Scientist: Which surface of the target does the binder cover? The target is a DUF2969 domain-containing protein from Lactobacillus, possibly only one domain of it, and the starting binder is a nanobody. I number each chain sequentially from its first residue.
Target: MSRNQENIGIEVNELSGRRVPTWEVVIPKKRQIGLIEQVDGKFRVTSSKSKNVMFAKSLDAGINDLLAYFTLHEK
Starting nanobody: EVQLAESGGGLVEPGGSLRLSCAASGRPLDDIAVGWGRQAPGKQRELVATILRSGSIFYVDSVKGRFTISRDNAKNTVYLQMNSLKPEDTAVYYCNAFTPITPDEVTLSWGQGTQVTVSS

Folding the sequences together gives this model.
Amino acid sequence: MSRNQENIGIEVNELSGRRVPTWEVVIPKKRQIGLIEQVDGKFRVTSSKSKNVMFAKSLDAGINDLLAYFTLHEK
Amino acid sequence: EVQLAESGGGLVEPGGSLRLSCAASGRPLDDIAVGWGRQAPGKQRELVATILRSGSIFYVDSVKGRFTISRDNAKNTVYLQMNSLKPEDTAVYYCNAFTPITPDEVTLSWGQGTQVTVSS
């Protein structure tokens, strides 16, 4: 009996030329799902499609939250 | 790796309420994004509610105002309070978690599910 799990690959790329440190998060087929900007010790997470903004305490938390949000609300 | 176990399903009349519980083990809940999905007969599984690692909460439109997701980090348990239930809410409800494995990979895990049937 298979386990009820799936693994999701992501790419996190730092973008150059931004006013603050900025990362894009990309899923398979090079689909960008959002951006993460480091501002004043927080990580501002913006969904590419809905433009919803979330805040995280770390880059890794921001990535996880963006992916969960995308999977639930923007597939 | 996180293990998820759902409970609280049952048969309820339209307009009724149920509270689902999901016991998690293997990871603290505040380190992961957790939520609920459901699969109706003959349909694909859909996510219905999520608590993000940040604490932000999101619902799909069809359950907004009727369902409330919450978590108790001390008990490592996620809840779904379902009110004003409708026959179209009939489905197997699954708890889920988004768990980081490596910097470049996350796992979406599902429990075994609990049946909710809304019928007179």
């Amino acid at each position: 009996m298979s386990r009820n799990q799936e693994n999701i690959g992501i790419e996190v790329n730092e973008l150059s030329g931004r006013r603050v440190p900025t990362w894009e998060v990309v899923i398979p087929k090079k689909r960008q799902i959002g951006l993460i900007e480091q501002v004043d010790g927080k990580f501002r997470v913006t969904s590419s499609k809905s433009k919803n903004v979330m805040f995280a305490k770390s880059l890794d938390a921001g990535i996880n939250d963006l992916l969960a949000y995308f999977t639930l609300h923007e597939k | 790796e996180v293990q998820l176990a759902e409970s609280g399903g049952g048969l309820v009349e339209p307009g009724g309420s149920l509270r689902l519980s999901c016991a998690a083990s293997g990871r603290p809940l505040d380190d992961i994004a957790v939520g609920w999905g459901r699969q109706a007969p003959g349909k694909q599984r859909e996510l219905v509610a999520t608590i993000l690692r940040s604490g932000s909460i999101f619902y799909v439109d069809s359950v907004k105002g009727r369902f409330t997701i919450s978590r108790d980090n001390a008990k490592n348990t996620v809840y779904l309070q379902m009110n004003s239930l409708k026959p179209e809410d009939t489905a197997v409800y699954y708890c889920n978690a988004f768990t980081p494995i490596t910097p470049d990979e996350v796992t979406l895990s599902w429990g075994q599910g609990t049946q909710v049937t809304v019928s007179s």

Colleague: It covers two neighboring features of the target: a helical face running from about Leu59 to His73, and the strand segment from about Gln5 to Ile10. The helical face mixes acidic, polar and greasy residues, while the strand offers its backbone as well as its side chains. Nobody has made or tested any of these binders; the structures are computed and the binding effects are predictions. The starting nanobody has no reliable modelled placement, so its own contacts can't be read.

Scientist: Take the mutant with two swaps, alanine 33 to tyrosine in CDR1 and isoleucine 101 to threonine in CDR3. Is it worse at binding than the starting design, our first running best?

Colleague: No, the two are predicted to be comparable, so the starting design stays the running best. Neither version has a trustworthy placement, so there are no contacts, old or new, to explain the result.

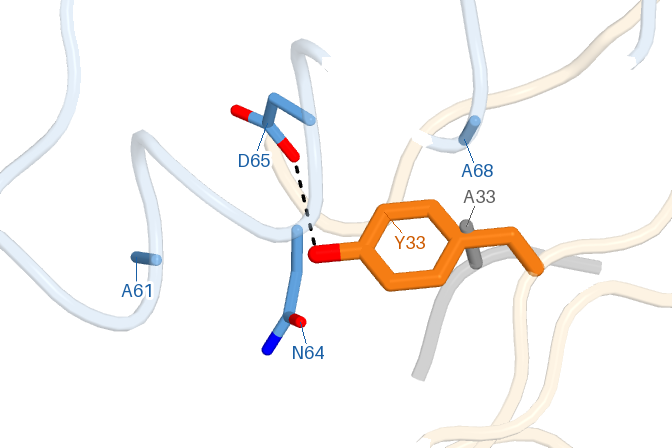
Alanine 33 to tyrosine, with the old side chain in gray, the new one in orange and the target's Ala61, Asn64, Asp65 and Ala68 in blue. Dashes in these pictures mark polar contacts in a single prediction; the text follows the consensus of the predictions, so the two can differ.

Scientist: For my report, what is the expected effect on binding of proline 100 to methionine, in CDR3?

Colleague: It is expected to enhance binding, and this mutant becomes the running best. Proline's contacts can't be read, but Met100 is modelled packing on the target's Asp60 and Ile63. A likely reason is that a long, greasy side chain suits Ile63.

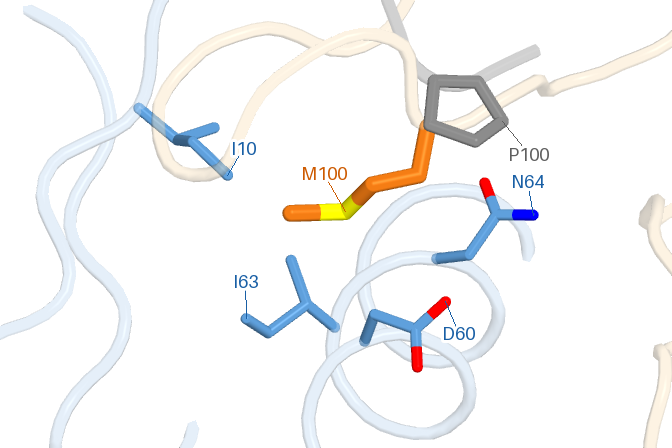
Proline 100 to methionine, beside the target's Ile10, Asp60, Ile63 and Asn64.

Scientist: Next, alanine 33 to methionine in CDR1 together with arginine 53 to aspartate in CDR2. Does that mutant bind less or more avidly than the running best?

Colleague: Far less avidly, by prediction, so the running best stands. In it, Ala33 lies lightly against the target's Asn64, Asp65 and Ala68. Arg53 does much more: it forms a salt bridge with Asp60, packs on Ala61, Asn64 and Asp65, and makes a hydrogen bond to Asp65 through its own backbone. The mutant has no dependable placement. Putting a negative charge where a positive one met Asp60 probably hurts, but the swaps came together, so the blame can't be divided.

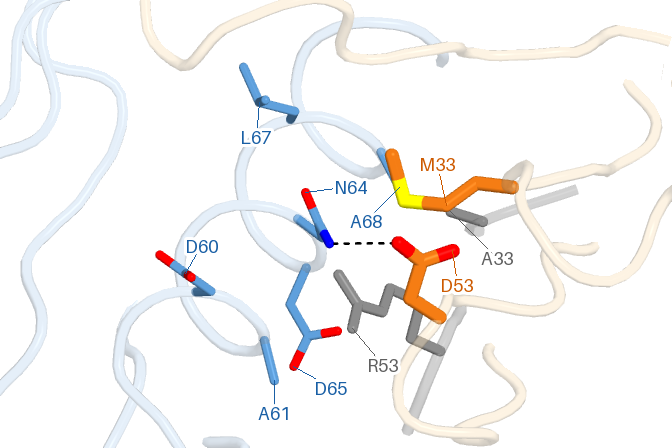
Arginine 53 to aspartate and alanine 33 to methionine, near the target's Asp60, Ala61, Asn64, Asp65, Leu67 and Ala68.

Scientist: Is the mutant with leucine 52 to threonine and phenylalanine 58 to tryptophan, both in CDR2, worse than the running best?

Colleague: Yes, much worse, according to the predictions, and it isn't kept. In the running best, Leu52 packs on the target's Met54 and Asp65, and Phe58 on its Tyr69. The mutant's placement is too uncertain to show what replaces those contacts. Threonine's smaller, more polar side chain may cover Met54 poorly, though nothing here separates its effect from tryptophan's.

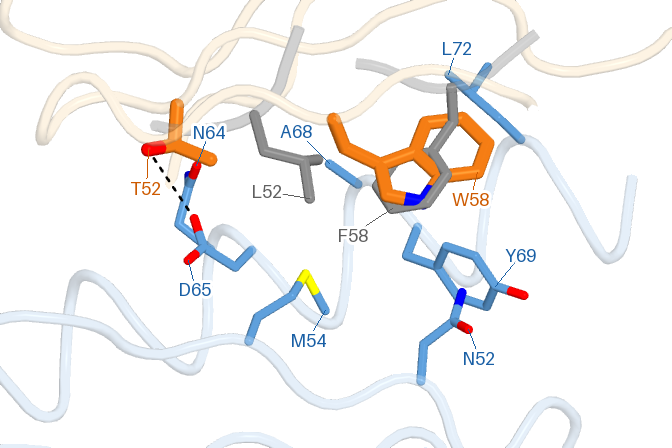
Leucine 52 to threonine and phenylalanine 58 to tryptophan, near the target's Asn52, Met54, Asn64, Asp65, Ala68, Tyr69 and Leu72.

Scientist: In short, what should I expect from phenylalanine 58 to glutamate?

Colleague: Expect much stronger binding, on the predictions; this is the new running best. Where Phe58 packs only on the target's Tyr69, Glu58 packs on Tyr69 and Leu72 and adds a hydrogen bond to His73. Leu52 loses its packing on Met54. The gain plausibly comes from giving polar His73 an acidic partner.

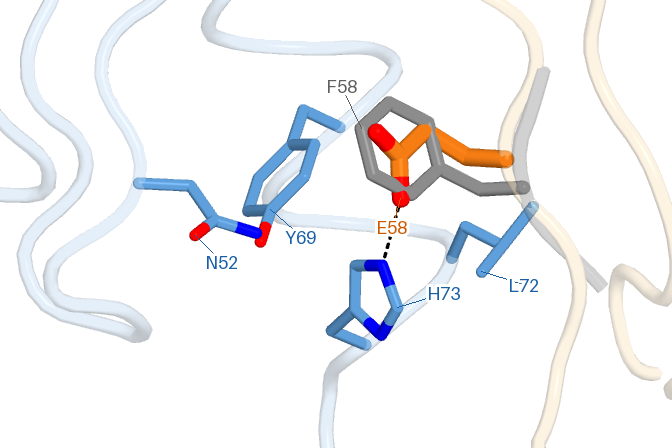
Phenylalanine 58 to glutamate, beside the target's Asn52, Tyr69, Leu72 and His73.

Scientist: Now alanine 33 to tyrosine again, this time with valine 106 to leucine in CDR3. More avid than the running best, or less?

Colleague: Much less avid, as predicted, so it is dropped. In the running best, Ala33 makes only light contact with the target's Asn64, Asp65 and Ala68. Val106 pairs backbone to backbone with Ile8 and packs on Leu67. The mutant has no reliable placement. Both new side chains are bulkier, so crowding is a reasonable guess, but either could be responsible.

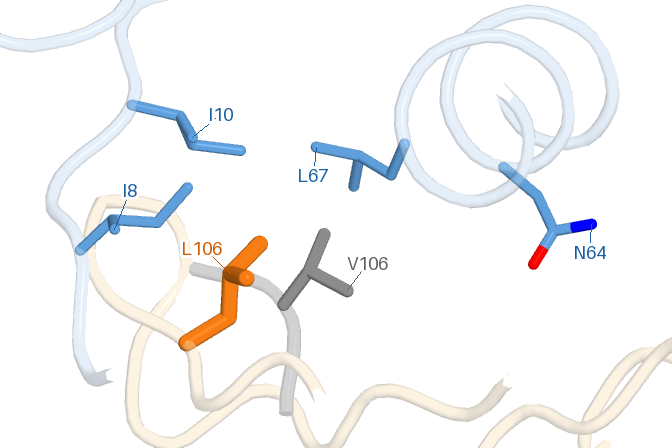
Valine 106 to leucine, near the target's Ile8, Ile10, Asn64 and Leu67.

Scientist: Is phenylalanine 98 to tyrosine, in CDR3, worse than the running best?

Colleague: Yes, it is predicted to be worse, and the phenylalanine stays. Phe98 packs on the target's Leu67, Ala68 and Thr71, and its backbone hydrogen-bonds to Asn64. Tyr98 keeps the backbone bond and the packing on Leu67 and Ala68, but meets Thr71 through a hydrogen bond instead of packing. Leu52 even gains packing on Ala68. Perhaps the added polar group costs more in this greasy pocket than its new bond returns.

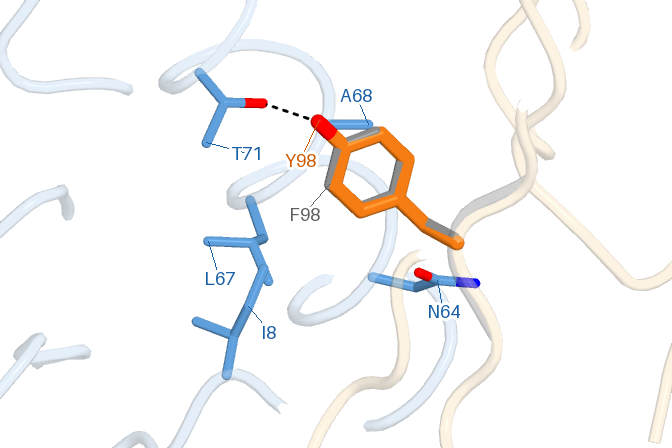
Phenylalanine 98 to tyrosine, near the target's Ile8, Asn64, Leu67, Ala68 and Thr71.

Scientist: What is the expected effect of valine 106 to alanine with threonine 107 to arginine, side by side in CDR3?

Colleague: Better binding is expected, and the pair carries forward as the running best. Ala106 keeps the backbone pairing with the target's Ile8 but gives up valine's packing on Leu67. Arg107 keeps threonine's contacts, packing on Gln5 and a hydrogen bond to Asn7. Elsewhere, Arg53 shows a salt bridge with Asp60 and Met100 packs on Ile10. The gain may come from those distant contacts, since the swapped positions gain none; it belongs to the pair, not to either swap.

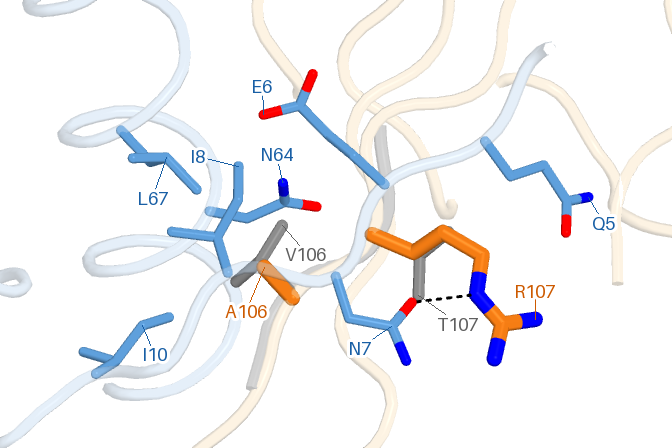
Valine 106 to alanine and threonine 107 to arginine, near the target's Gln5, Glu6, Asn7, Ile8, Ile10, Asn64 and Leu67.

Scientist: And alanine 106 to glycine with serine 109 to lysine, also in CDR3: does that mutant bind more or less avidly than the running best?

Colleague: Far less avidly, the predictions say, so neither swap is kept. Yet Gly106 still pairs with the target's Ile8 through its backbone, and Lys109 touches Asn4 and Gln5 as lightly as Ser109 does. Leu52 gains packing on Ala68, Ser54 gains a hydrogen bond to Asp65, and Phe98 trades Thr71 for Ile8. Met100 loses its packing on Asp60. These changes don't explain so large a drop. Glycine's extra flexibility might contribute, but the lysine came with it.

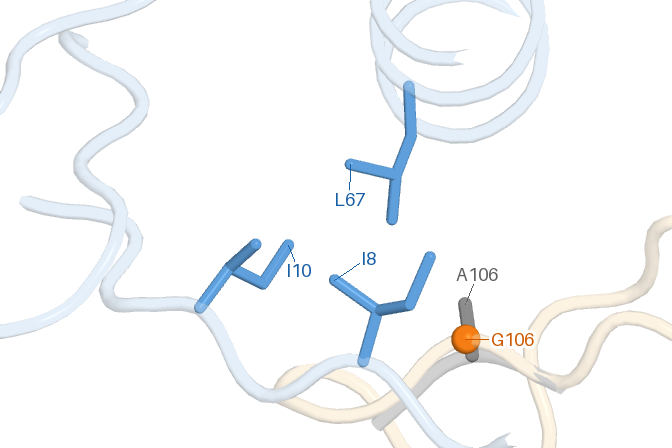
Alanine 106 to glycine, near the target's Ile8, Ile10 and Leu67.

Scientist: Is the mutant with serine 54 to aspartate in CDR2 and phenylalanine 98 to proline in CDR3 worse than the running best?

Colleague: Yes, far worse by prediction, and it is set aside. Ser54 makes a backbone hydrogen bond to the target's Asp65. Phe98 makes one to Asn64 and packs on Leu67, Ala68 and Thr71. The mutant has no firm placement. Losing the aromatic ring probably matters, but aspartate also brings a negative charge near Asp65, and the two effects can't be separated.

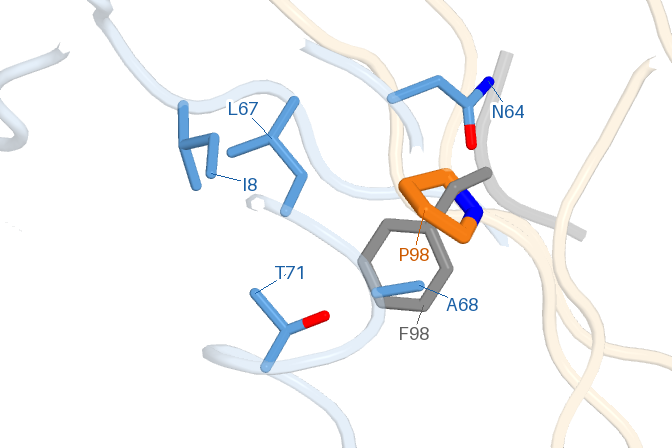
Phenylalanine 98 to proline, near the target's Ile8, Asn64, Leu67, Ala68 and Thr71.

Scientist: For the report again, what does leucine 108 to aspartate in CDR3 do?

Colleague: It is expected to weaken binding, so Leu108 remains. Both residues pair backbone to backbone with the target's Glu6, but Asp108 places a second negative charge close to it. Repulsion is the likely cost. It apparently outweighs new packing elsewhere, by Leu52 on Met54, Glu58 on His73 and Phe98 on Ile8.

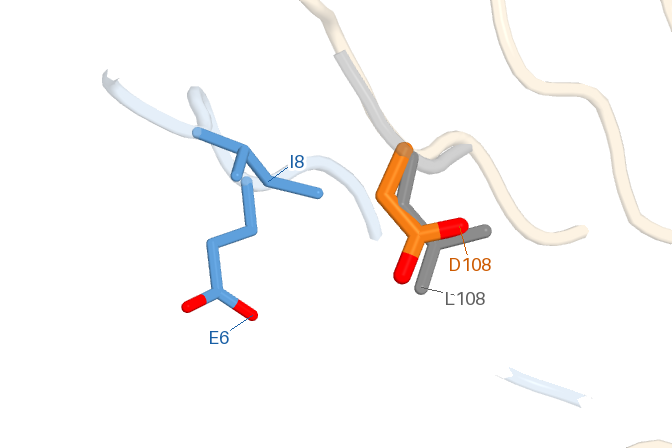
Leucine 108 to aspartate, near the target's Glu6 and Ile8.

Scientist: Does aspartate 31 to asparagine in CDR1, with aspartate 104 to phenylalanine in CDR3, bind more or less avidly than the running best?

Colleague: About equally, as modelled, so the running best is unchanged. Residue 31 touches the target's Asn64 lightly before and after. Residue 104 pairs backbone to backbone with Ile10 either way. The side chains seem to matter little here.

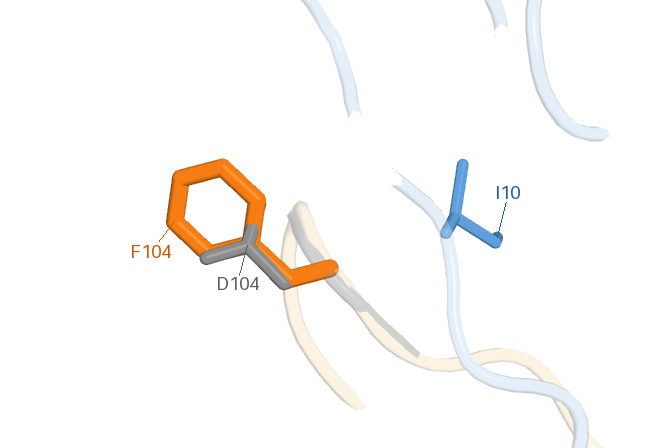
Aspartate 104 to phenylalanine, beside the target's Ile10.

Scientist: Is aspartate 104 to threonine, on its own, any worse?

Colleague: No, it is predicted to be comparable, and Asp104 stays. Thr104 keeps the same backbone pairing with the target's Ile10. That fits the idea that this position contributes mainly through its backbone.

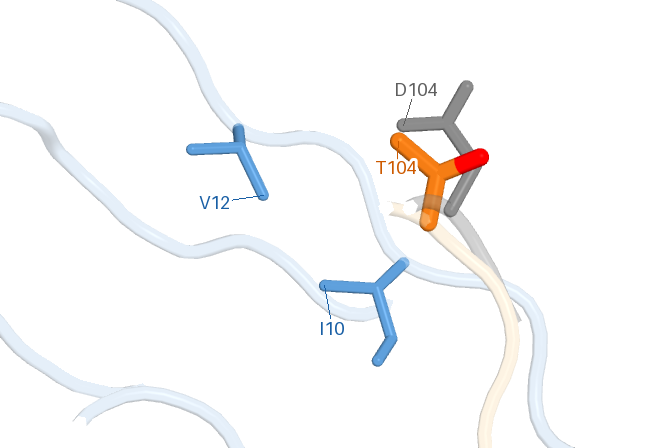
Aspartate 104 to threonine, near the target's Ile10 and Val12.

Scientist: What about proline 28 to alanine in CDR1?

Colleague: No real effect is expected, and the running best stays as it is. Neither residue has a steady contact with the target, which probably explains the indifference.

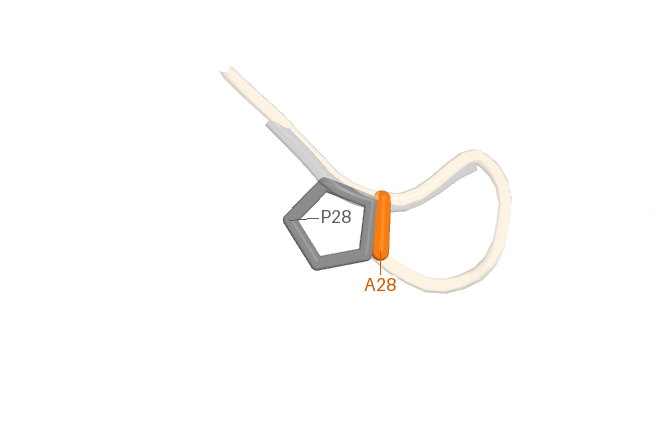
Proline 28 to alanine, with no target residue close enough to be drawn.

Scientist: Next is alanine 33 to valine in CDR1 with proline 103 to leucine in CDR3. Less avid than the running best, or more?

Colleague: More avid, on the predictions, and this mutant becomes the running best. Ala33 only grazes the target's Asn64, Asp65 and Ala68, whereas Val33 packs on Asn64 and Ala68. Pro103 lies lightly against Val12 and Ile63, while Leu103 packs on Leu59 and Asp60. Fuller greasy contact is the probable reason, though the swaps share the credit.

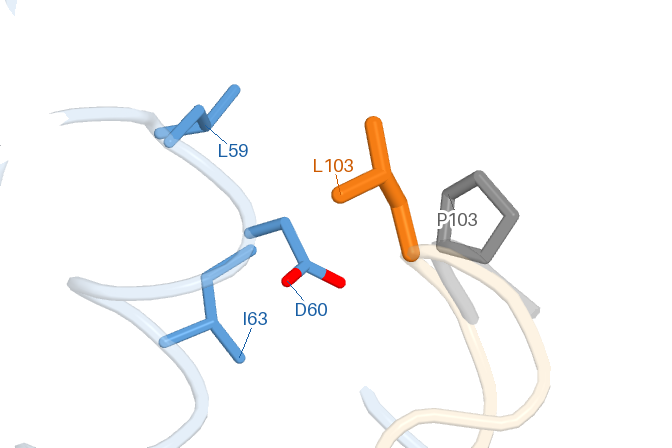
Proline 103 to leucine, near the target's Leu59, Asp60 and Ile63.

Scientist: Is serine 54 to lysine, in CDR2, worse than the running best?

Colleague: Yes, predicted to be far worse, so Ser54 stays. Lys54 keeps the backbone hydrogen bond to the target's Asp65 and adds packing on Met54 and Phe55. The contacts alone don't explain the loss; the longer side chain may simply fit badly.

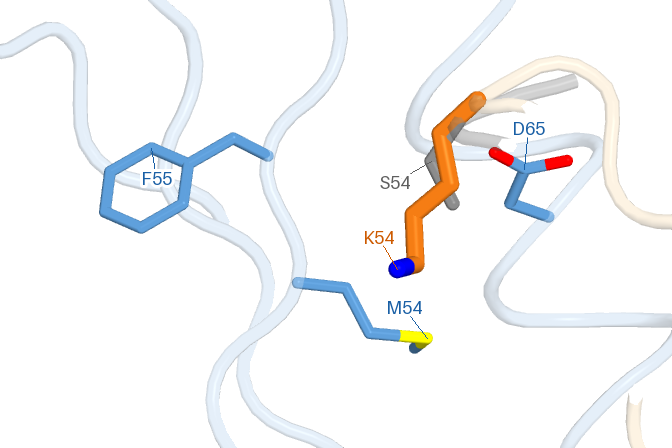
Serine 54 to lysine, near the target's Met54, Phe55 and Asp65.

Scientist: So which design is the overall best, and what does it carry?

Colleague: The mutant with Val33 and Leu103, which also carries Glu58, Met100, Ala106 and Arg107. It is predicted to bind far better than the starting design, and its modelled placement is confident.
Final nanobody: EVQLAESGGGLVEPGGSLRLSCAASGRPLDDIVVGWGRQAPGKQRELVATILRSGSIEYVDSVKGRFTISRDNAKNTVYLQMNSLKPEDTAVYYCNAFTMITLDEARLSWGQGTQVTVSS

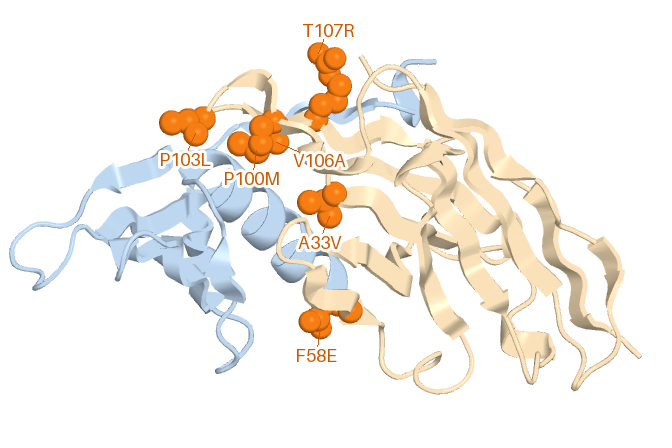
The whole final complex, with the target in pale blue, the binder in pale orange and the side chains that differ from the start as orange spheres.

Scientist: What does this target want from a binder, then?

Colleague: On its helical face, the predictions favor an acidic side chain at 58, which reaches His73 while packing on Tyr69 and Leu72. They favor phenylalanine at 98, against Leu67, Ala68 and Thr71; tyrosine is worse there. Methionine at 100 suits Ile63 and its surroundings. Arginine at 53 meets Asp60, and aspartate there looks risky, though it was only seen beside another swap. Valine at 33 and leucine at 103 add greasy contact, but only as a pair.

Along the strand, backbone pairing by residues 104, 106 and 108 lines the binder up with Ile10, Ile8 and Glu6. Position 104 tolerates varied side chains. Position 106 seems to prefer a small one, alanine, though every swap there had a companion. Position 108 should not be aspartate, so close to Glu6. At 54, keep serine: lysine is far worse alone, and aspartate is far worse in company.